Researcher: The target is the HTH-type transcriptional repressor ComR from Pseudovibrio.

Target sequence: MSPSRPRGRPRLFDKDEALNTIQRIFWENGYSATSLDQISAETRINRPSLYATFGSKKDMYIKCLEHFAEMMGKRTEAAILSETDISRGLEKVFMQAMEIYRPKASKSDGGPMGCFVTCTAPSEAGADEEIKEVLKMVLDKIDQTMRETVEAAIKDQKVQPKQTAKITGNLLGCLLNGLSLRARSGTSRDELELTAKAGIEQILA

Starting nanobody sequence: QLQLVESGGGLVQAGGSMRLSCAASRNIAKFTMGWHRQAPGKQRELVAKIRPKTARYADSVKGRFTISRDNTKNTVYLQMNSLKVEDTAVYYCAAREFFKSDDYWGQGTQVTVSS

Every structure and outcome here is predicted, and none is measured.

Is the interaction with the target likely to be reinforced by Arg56→Trp + Ser101→Arg, numbering the nanobody sequentially?

Modeller: No, it is predicted to be undermined, so the starting design remains the reference. Arg56 in CDR2 forms salt bridges with the target's Asp59 and Glu130, whereas tryptophan offers only a hydrogen bond to Asp59. In CDR3, Ser101 grazes target Glu70, while arginine lies against the similarly charged target Lys74. Either lost attraction or added repulsion could be responsible.

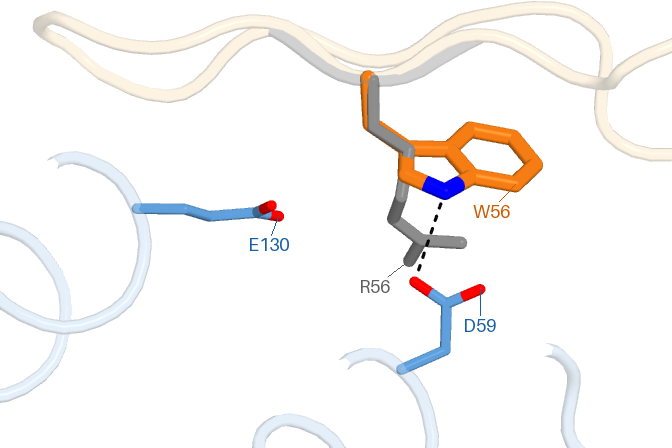
Arg56→Trp near target Asp59 and Glu130, with the old binder laid onto the new pose, the old side chain gray, the new one orange and target residues blue. The close-ups each come from a single predicted structure, whose polar contacts are dashed; only those that persist from model to model count as bonds in the text.

Researcher: Can the Thr54→Tyr variant out-bind the reference?

Modeller: No, it is predicted to fall far short. Thr54 in CDR2 nestles against target Glu129, Glu130 and Glu133, making both a backbone and a side-chain hydrogen bond to Glu133. The variant cannot be placed reliably on the target, so I can only infer that the ring is too bulky here.

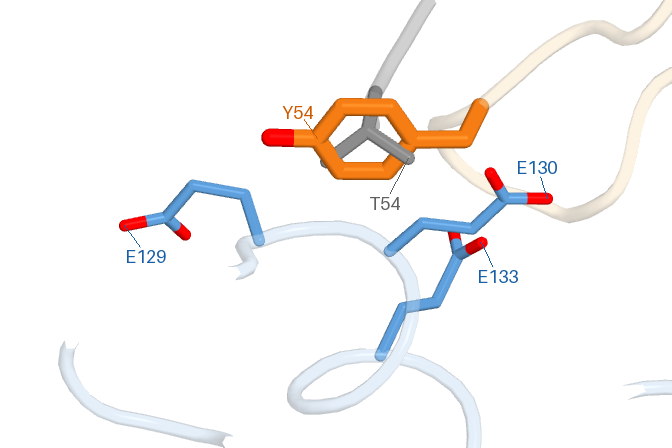
Thr54→Tyr beside target Glu129, Glu130 and Glu133.

Researcher: What verdict would you give Phe98→Met for binding the target?

Modeller: Neutral; predicted binding is flat, and Phe98 stays. This CDR3 ring rests on target Met137 and Val138, while methionine keeps just Met137. A flexible hydrophobic chain appears to be an adequate substitute.

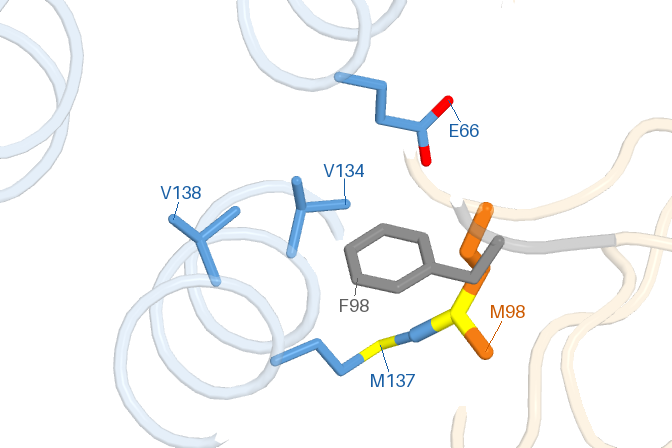
Phe98→Met with target Val134, Met137 and Val138.

Researcher: Would Arg51→Gly + Pro52→Arg leave the nanobody binding any differently from the reference?

Modeller: No, essentially no differently in the prediction, so this CDR2 pair is not kept. Glycine gives up Arg51's salt bridges to target Glu66 and Glu130. Where Pro52 only brushes target Glu133, however, Arg52 makes a backbone hydrogen bond to it and leans on target Met137. The binder's Lys49 also picks up a bridge to Glu130, so gains and losses may cancel.

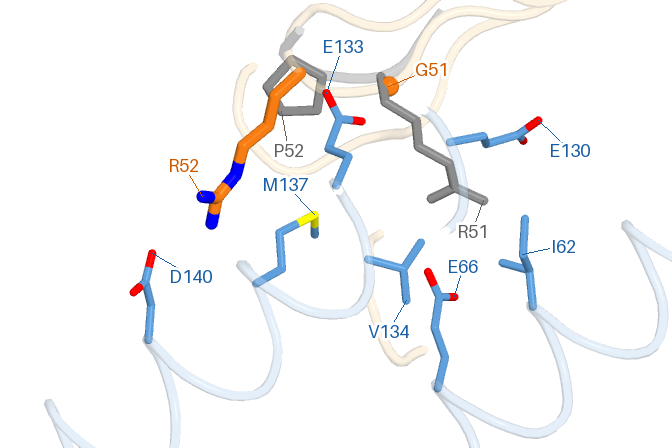
Arg51→Gly + Pro52→Arg with target Glu66, Glu130, Glu133 and Met137.

Researcher: What happens to binding when the nanobody carries Thr32→Ala?

Modeller: Predicted binding improves, and this variant becomes the reference. Neither residue at this CDR1 position makes lasting contact with the target. The binder's Phe99 gains packing against target Met137, which suggests an indirect effect, but the contacts do not explain how it arises.

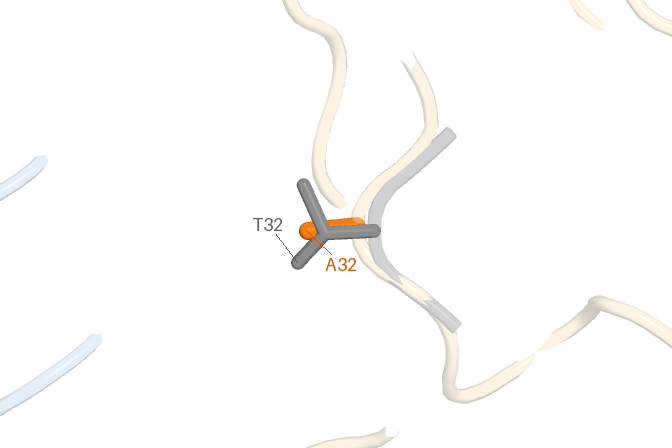
Thr32→Ala, with no target residue close enough to draw.

Researcher: If the binder carried Arg96→Lys + Phe98→Met, would its binding get stronger?

Modeller: No, it is expected to weaken instead. In this reference, Arg96 in CDR3 sits near the positive target Lys63, while its replacement only skims target Glu70. Met98 keeps target Met137 and adds Val134. Elsewhere, binder Lys49 comes near Lys63, and binder Thr54 loses its packing against target Glu133. The earlier tie for Phe98→Met casts suspicion on Lys96, but that mutation is not isolated.

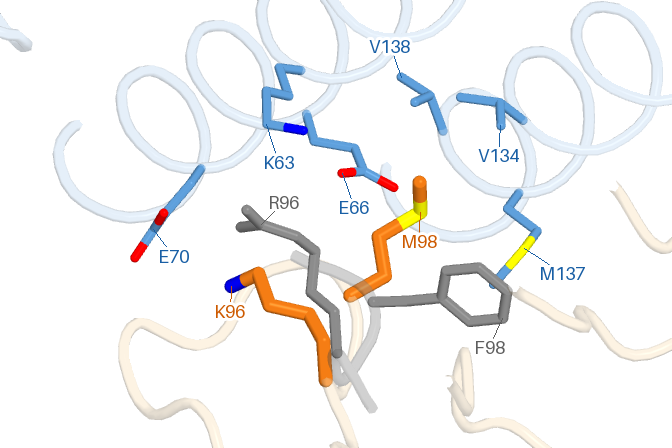
Arg96→Lys + Phe98→Met with target Lys63, Glu70, Val134 and Met137.

Researcher: Is the interaction likely to be reinforced by Pro52→Lys?

Modeller: No, the prediction leaves it about as it is, and the reference stands. Unlike proline, lysine has a backbone NH to donate, and a glancing contact with target Glu133 becomes a backbone hydrogen bond. Lys52 also reaches target Met137, and binder Lys100 pairs with target Glu70. Meanwhile, binder Arg51 switches a salt bridge from target Glu130 to Glu133, and both it and binder Lys53 lose packing against Glu133, perhaps offsetting the gains.

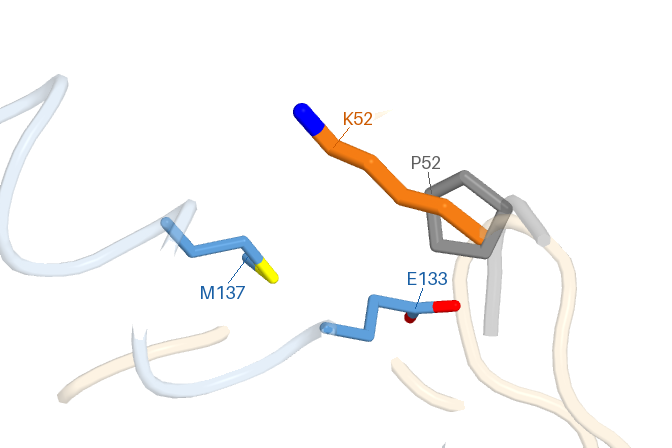
Pro52→Lys beside target Glu133 and Met137.

Researcher: Can the Phe99→Ser variant out-bind the reference?

Modeller: No, its computed binding falls short. Phe99 in CDR3 lies against target Ala69, Met137, Val138 and Lys141, spanning two helical stretches. Serine hardly reaches target Glu66, Ala69 and Glu70. Although binder Phe98 gains contact with Val138, a small polar residue probably leaves too much of this greasy patch uncovered.

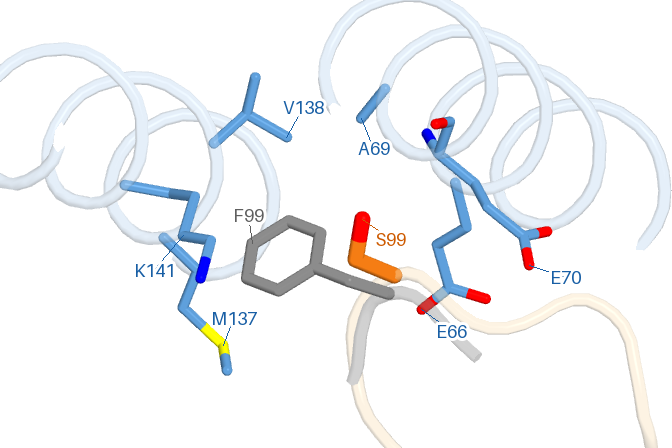
Phe99→Ser with target Ala69, Met137, Val138 and Lys141.

Researcher: What verdict would you give Arg51→Gly + Pro52→Lys?

Modeller: Favourable; predicted binding goes up, and both mutations join Ala32 in the reference. Arg51's bridges to target Glu66 and Glu130 disappear, while Lys52 again makes the backbone bond to target Glu133 and the Met137 contact that proline lacks. The pose shifts: binder Lys49 bridges to Glu130, binder Arg56 settles against that same glutamate, and binder Phe99 gains a backbone hydrogen bond to Glu66, though some packing against Glu133 is lost.

Since Pro52→Lys alone ties, glycine makes the difference in this setting, perhaps by giving the loop room to settle. The contacts do not clearly explain why the similar pair with Arg52 only ties on the starting design.

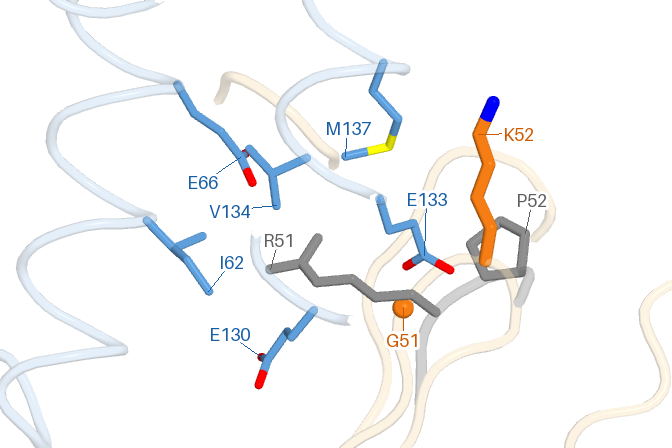
Arg51→Gly + Pro52→Lys with target Glu66, Glu130, Glu133 and Met137.

Researcher: Would Thr54→His leave the nanobody binding any differently?

Modeller: Yes, more weakly, according to the prediction. Histidine retains the contact with target Glu129 and the backbone bond to target Glu133. It loses threonine's other hydrogen bond to Glu133 and its packing against target Glu130, suggesting that a short, hydroxyl-bearing side chain fits this acidic cluster better.

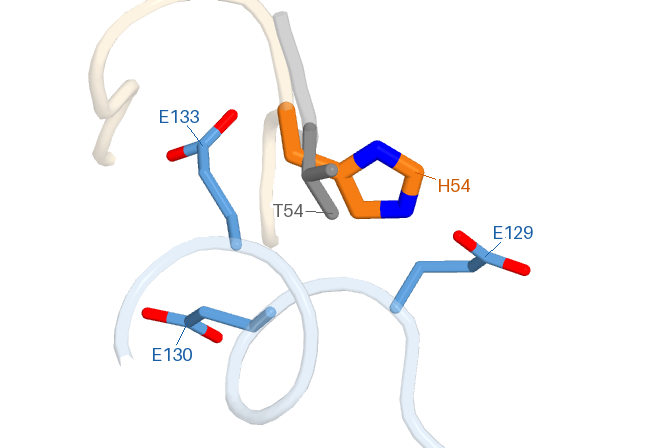
Thr54→His beside target Glu129, Glu130 and Glu133.

Researcher: What happens to binding with Arg56→Tyr + Phe98→Asp?

Modeller: Predicted binding deteriorates sharply, and no dependable pose emerges. Tyrosine cannot reproduce Arg56's salt bridges to target Asp59 and Glu130, and aspartate puts a charge where Phe98 meets the hydrophobic target Met137. Both could hurt, and their shares cannot be separated.

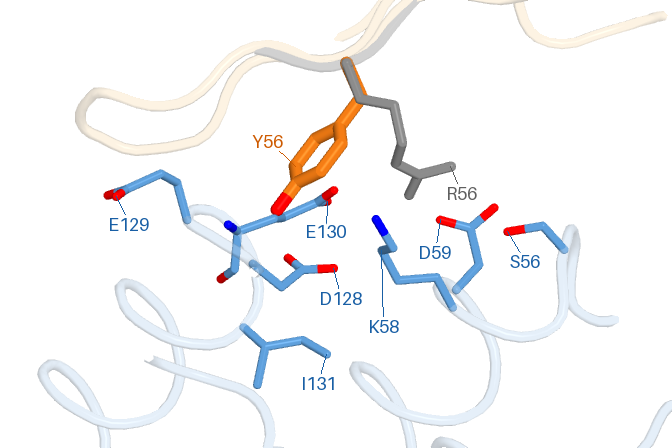
Arg56→Tyr near target Lys58, Asp59 and Glu130, with the variant laid onto the earlier design's pose.

Researcher: If the current reference carried Thr54→Tyr, would its binding get stronger?

Modeller: No, it is predicted to weaken greatly. This time there is a pose to inspect: tyrosine lies against target Glu129 and Glu133 and keeps the backbone bond. Threonine's side-chain bond to Glu133 and contact with target Glu130 are gone, and binder Phe99 loses its packing against target Glu70. As with histidine, a ring seems unable to match threonine's close fit.

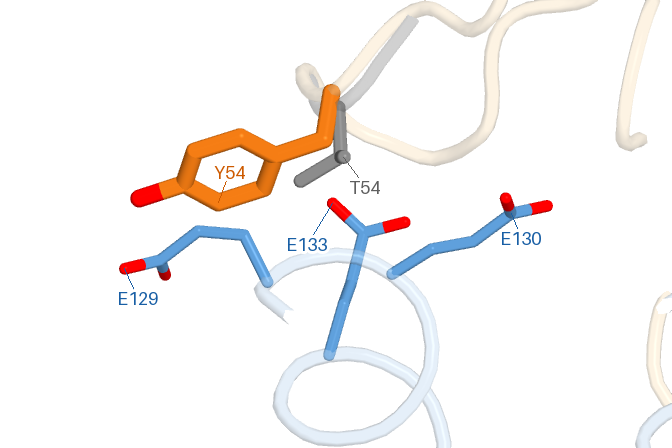
Thr54→Tyr with target Glu129, Glu130 and Glu133.

Researcher: Is the interaction likely to be reinforced by Arg56→Lys?

Modeller: No, it is predicted to be severely undermined. Arg56 rests against target Lys58, despite their like charges, while bridging target Asp59 and Glu130. The lysine variant has no trustworthy placement to compare. Positive charge alone appears insufficient, probably because arginine's broad guanidinium group can engage both acids more readily than a single amino group.

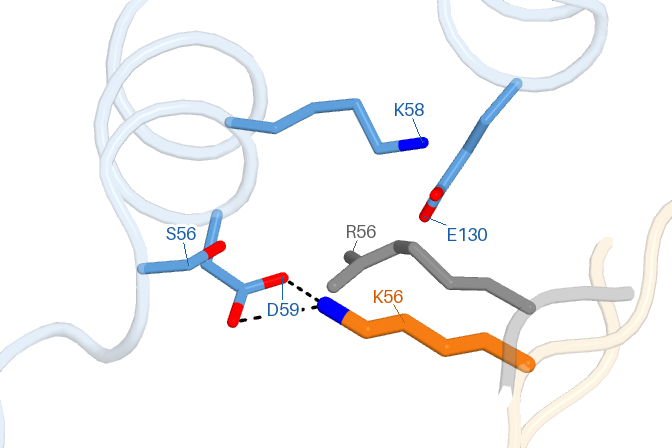
Arg56→Lys with target Ser56, Lys58, Asp59 and Glu130.

Researcher: Can the Gly51→Ile variant out-bind the reference?

Modeller: No, its modelled binding falls far short. Glycine scarcely meets target Glu133. Isoleucine adds packing against target Glu130, but binder Lys52, Lys53 and Thr54 all lose their backbone hydrogen bonds to Glu133. Those bonds can form with arginine at position 51, so the trouble may be isoleucine's branching close to the backbone more than its size.

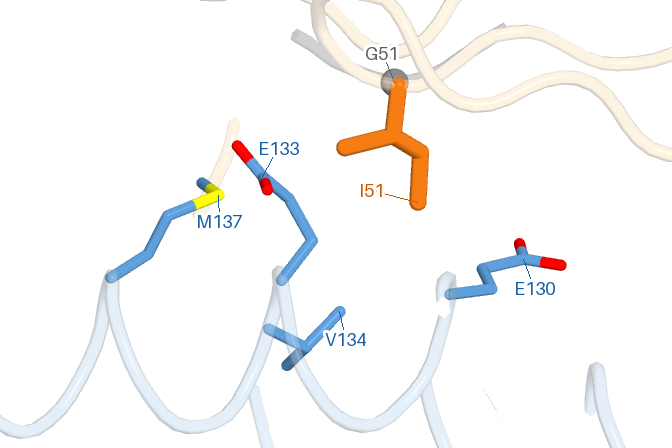
Gly51→Ile with target Glu130, Glu133, Val134 and Met137.

Researcher: What verdict would you give Arg56→Met + Arg96→His?

Modeller: Strongly unfavourable; predicted binding drops steeply, and the pose is uncertain. In the reference, Arg56 pairs with target Asp59 and Glu130, and Arg96 with target Glu66. Methionine is uncharged and histidine mostly so, making lost salt bridges a plausible cause, though neither mutation can be singled out.

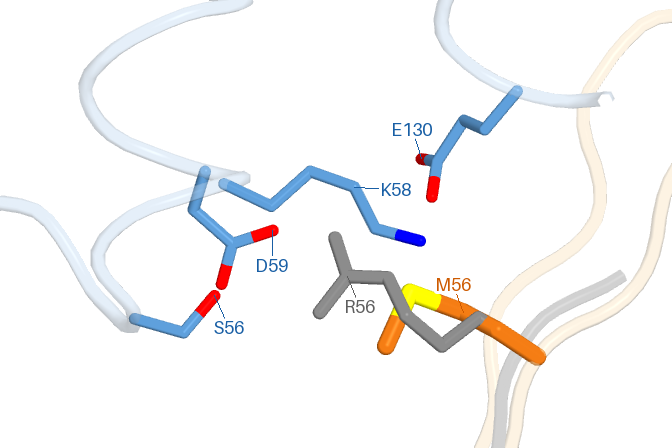
Arg56→Met with target Lys58, Asp59 and Glu130.

Researcher: Would Ser101→Ile leave the nanobody binding any differently?

Modeller: Yes, more strongly in the prediction, and it becomes the reference. Ser101 has no persistent contact here, whereas isoleucine reaches target Lys15, Leu19 and His67. Binder Asp102 gains a salt bridge to Lys15, and framework Gln43 hydrogen-bonds to the backbone of target Pro48. The hydrophobic side chain seems to extend the interface enough to outweigh binder Lys100 approaching the positive target Lys74.

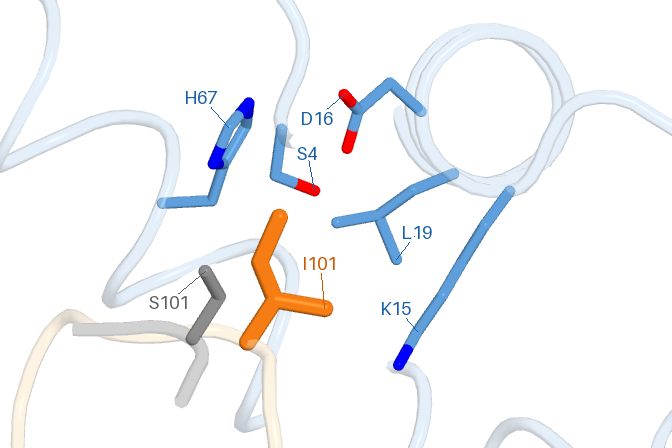
Ser101→Ile with target Lys15, Leu19 and His67.

Researcher: Which design is best overall?

Modeller: The one carrying Thr32→Ala + Arg51→Gly + Pro52→Lys + Ser101→Ile. It is predicted to bind far better than the start, with a confidently modelled interface.

Final sequence: QLQLVESGGGLVQAGGSMRLSCAASRNIAKFAMGWHRQAPGKQRELVAKIGKKTARYADSVKGRFTISRDNTKNTVYLQMNSLKVEDTAVYYCAAREFFKIDDYWGQGTQVTVSS

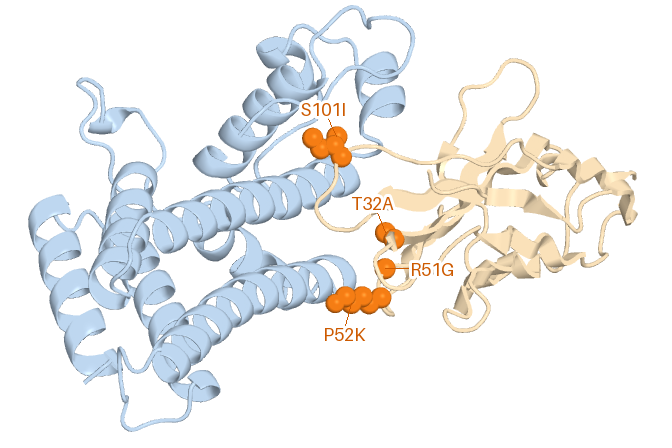
The whole final complex, with the target pale blue, the binder pale orange and side chains that differ from the start as orange spheres.

Researcher: What does this target want from a binder?

Modeller: The predictions favour a CDR2 matched to the target's acids. Binder Arg56 and Lys49 pair with target Asp59 and Glu130, while binder residues 52 to 54 make backbone bonds to target Glu133. That arrangement does best with glycine at 51 alongside lysine at 52, and threonine at 54.

In CDR3, they favour hydrophobic side chains: phenylalanine or methionine at 98, phenylalanine at 99 and isoleucine at 101. Around these, binder Arg96, Lys100, Asp102 and Asp103 pair with target Glu66, Glu70, Lys15 and Lys63 respectively, though no variant isolates those bridges. Alanine at 32 in CDR1 seems to help indirectly.

The predictions argue against replacing the binder's Arg56, even with lysine, and against rings at 54, a branched residue such as isoleucine at 51, or a small polar side chain at 99.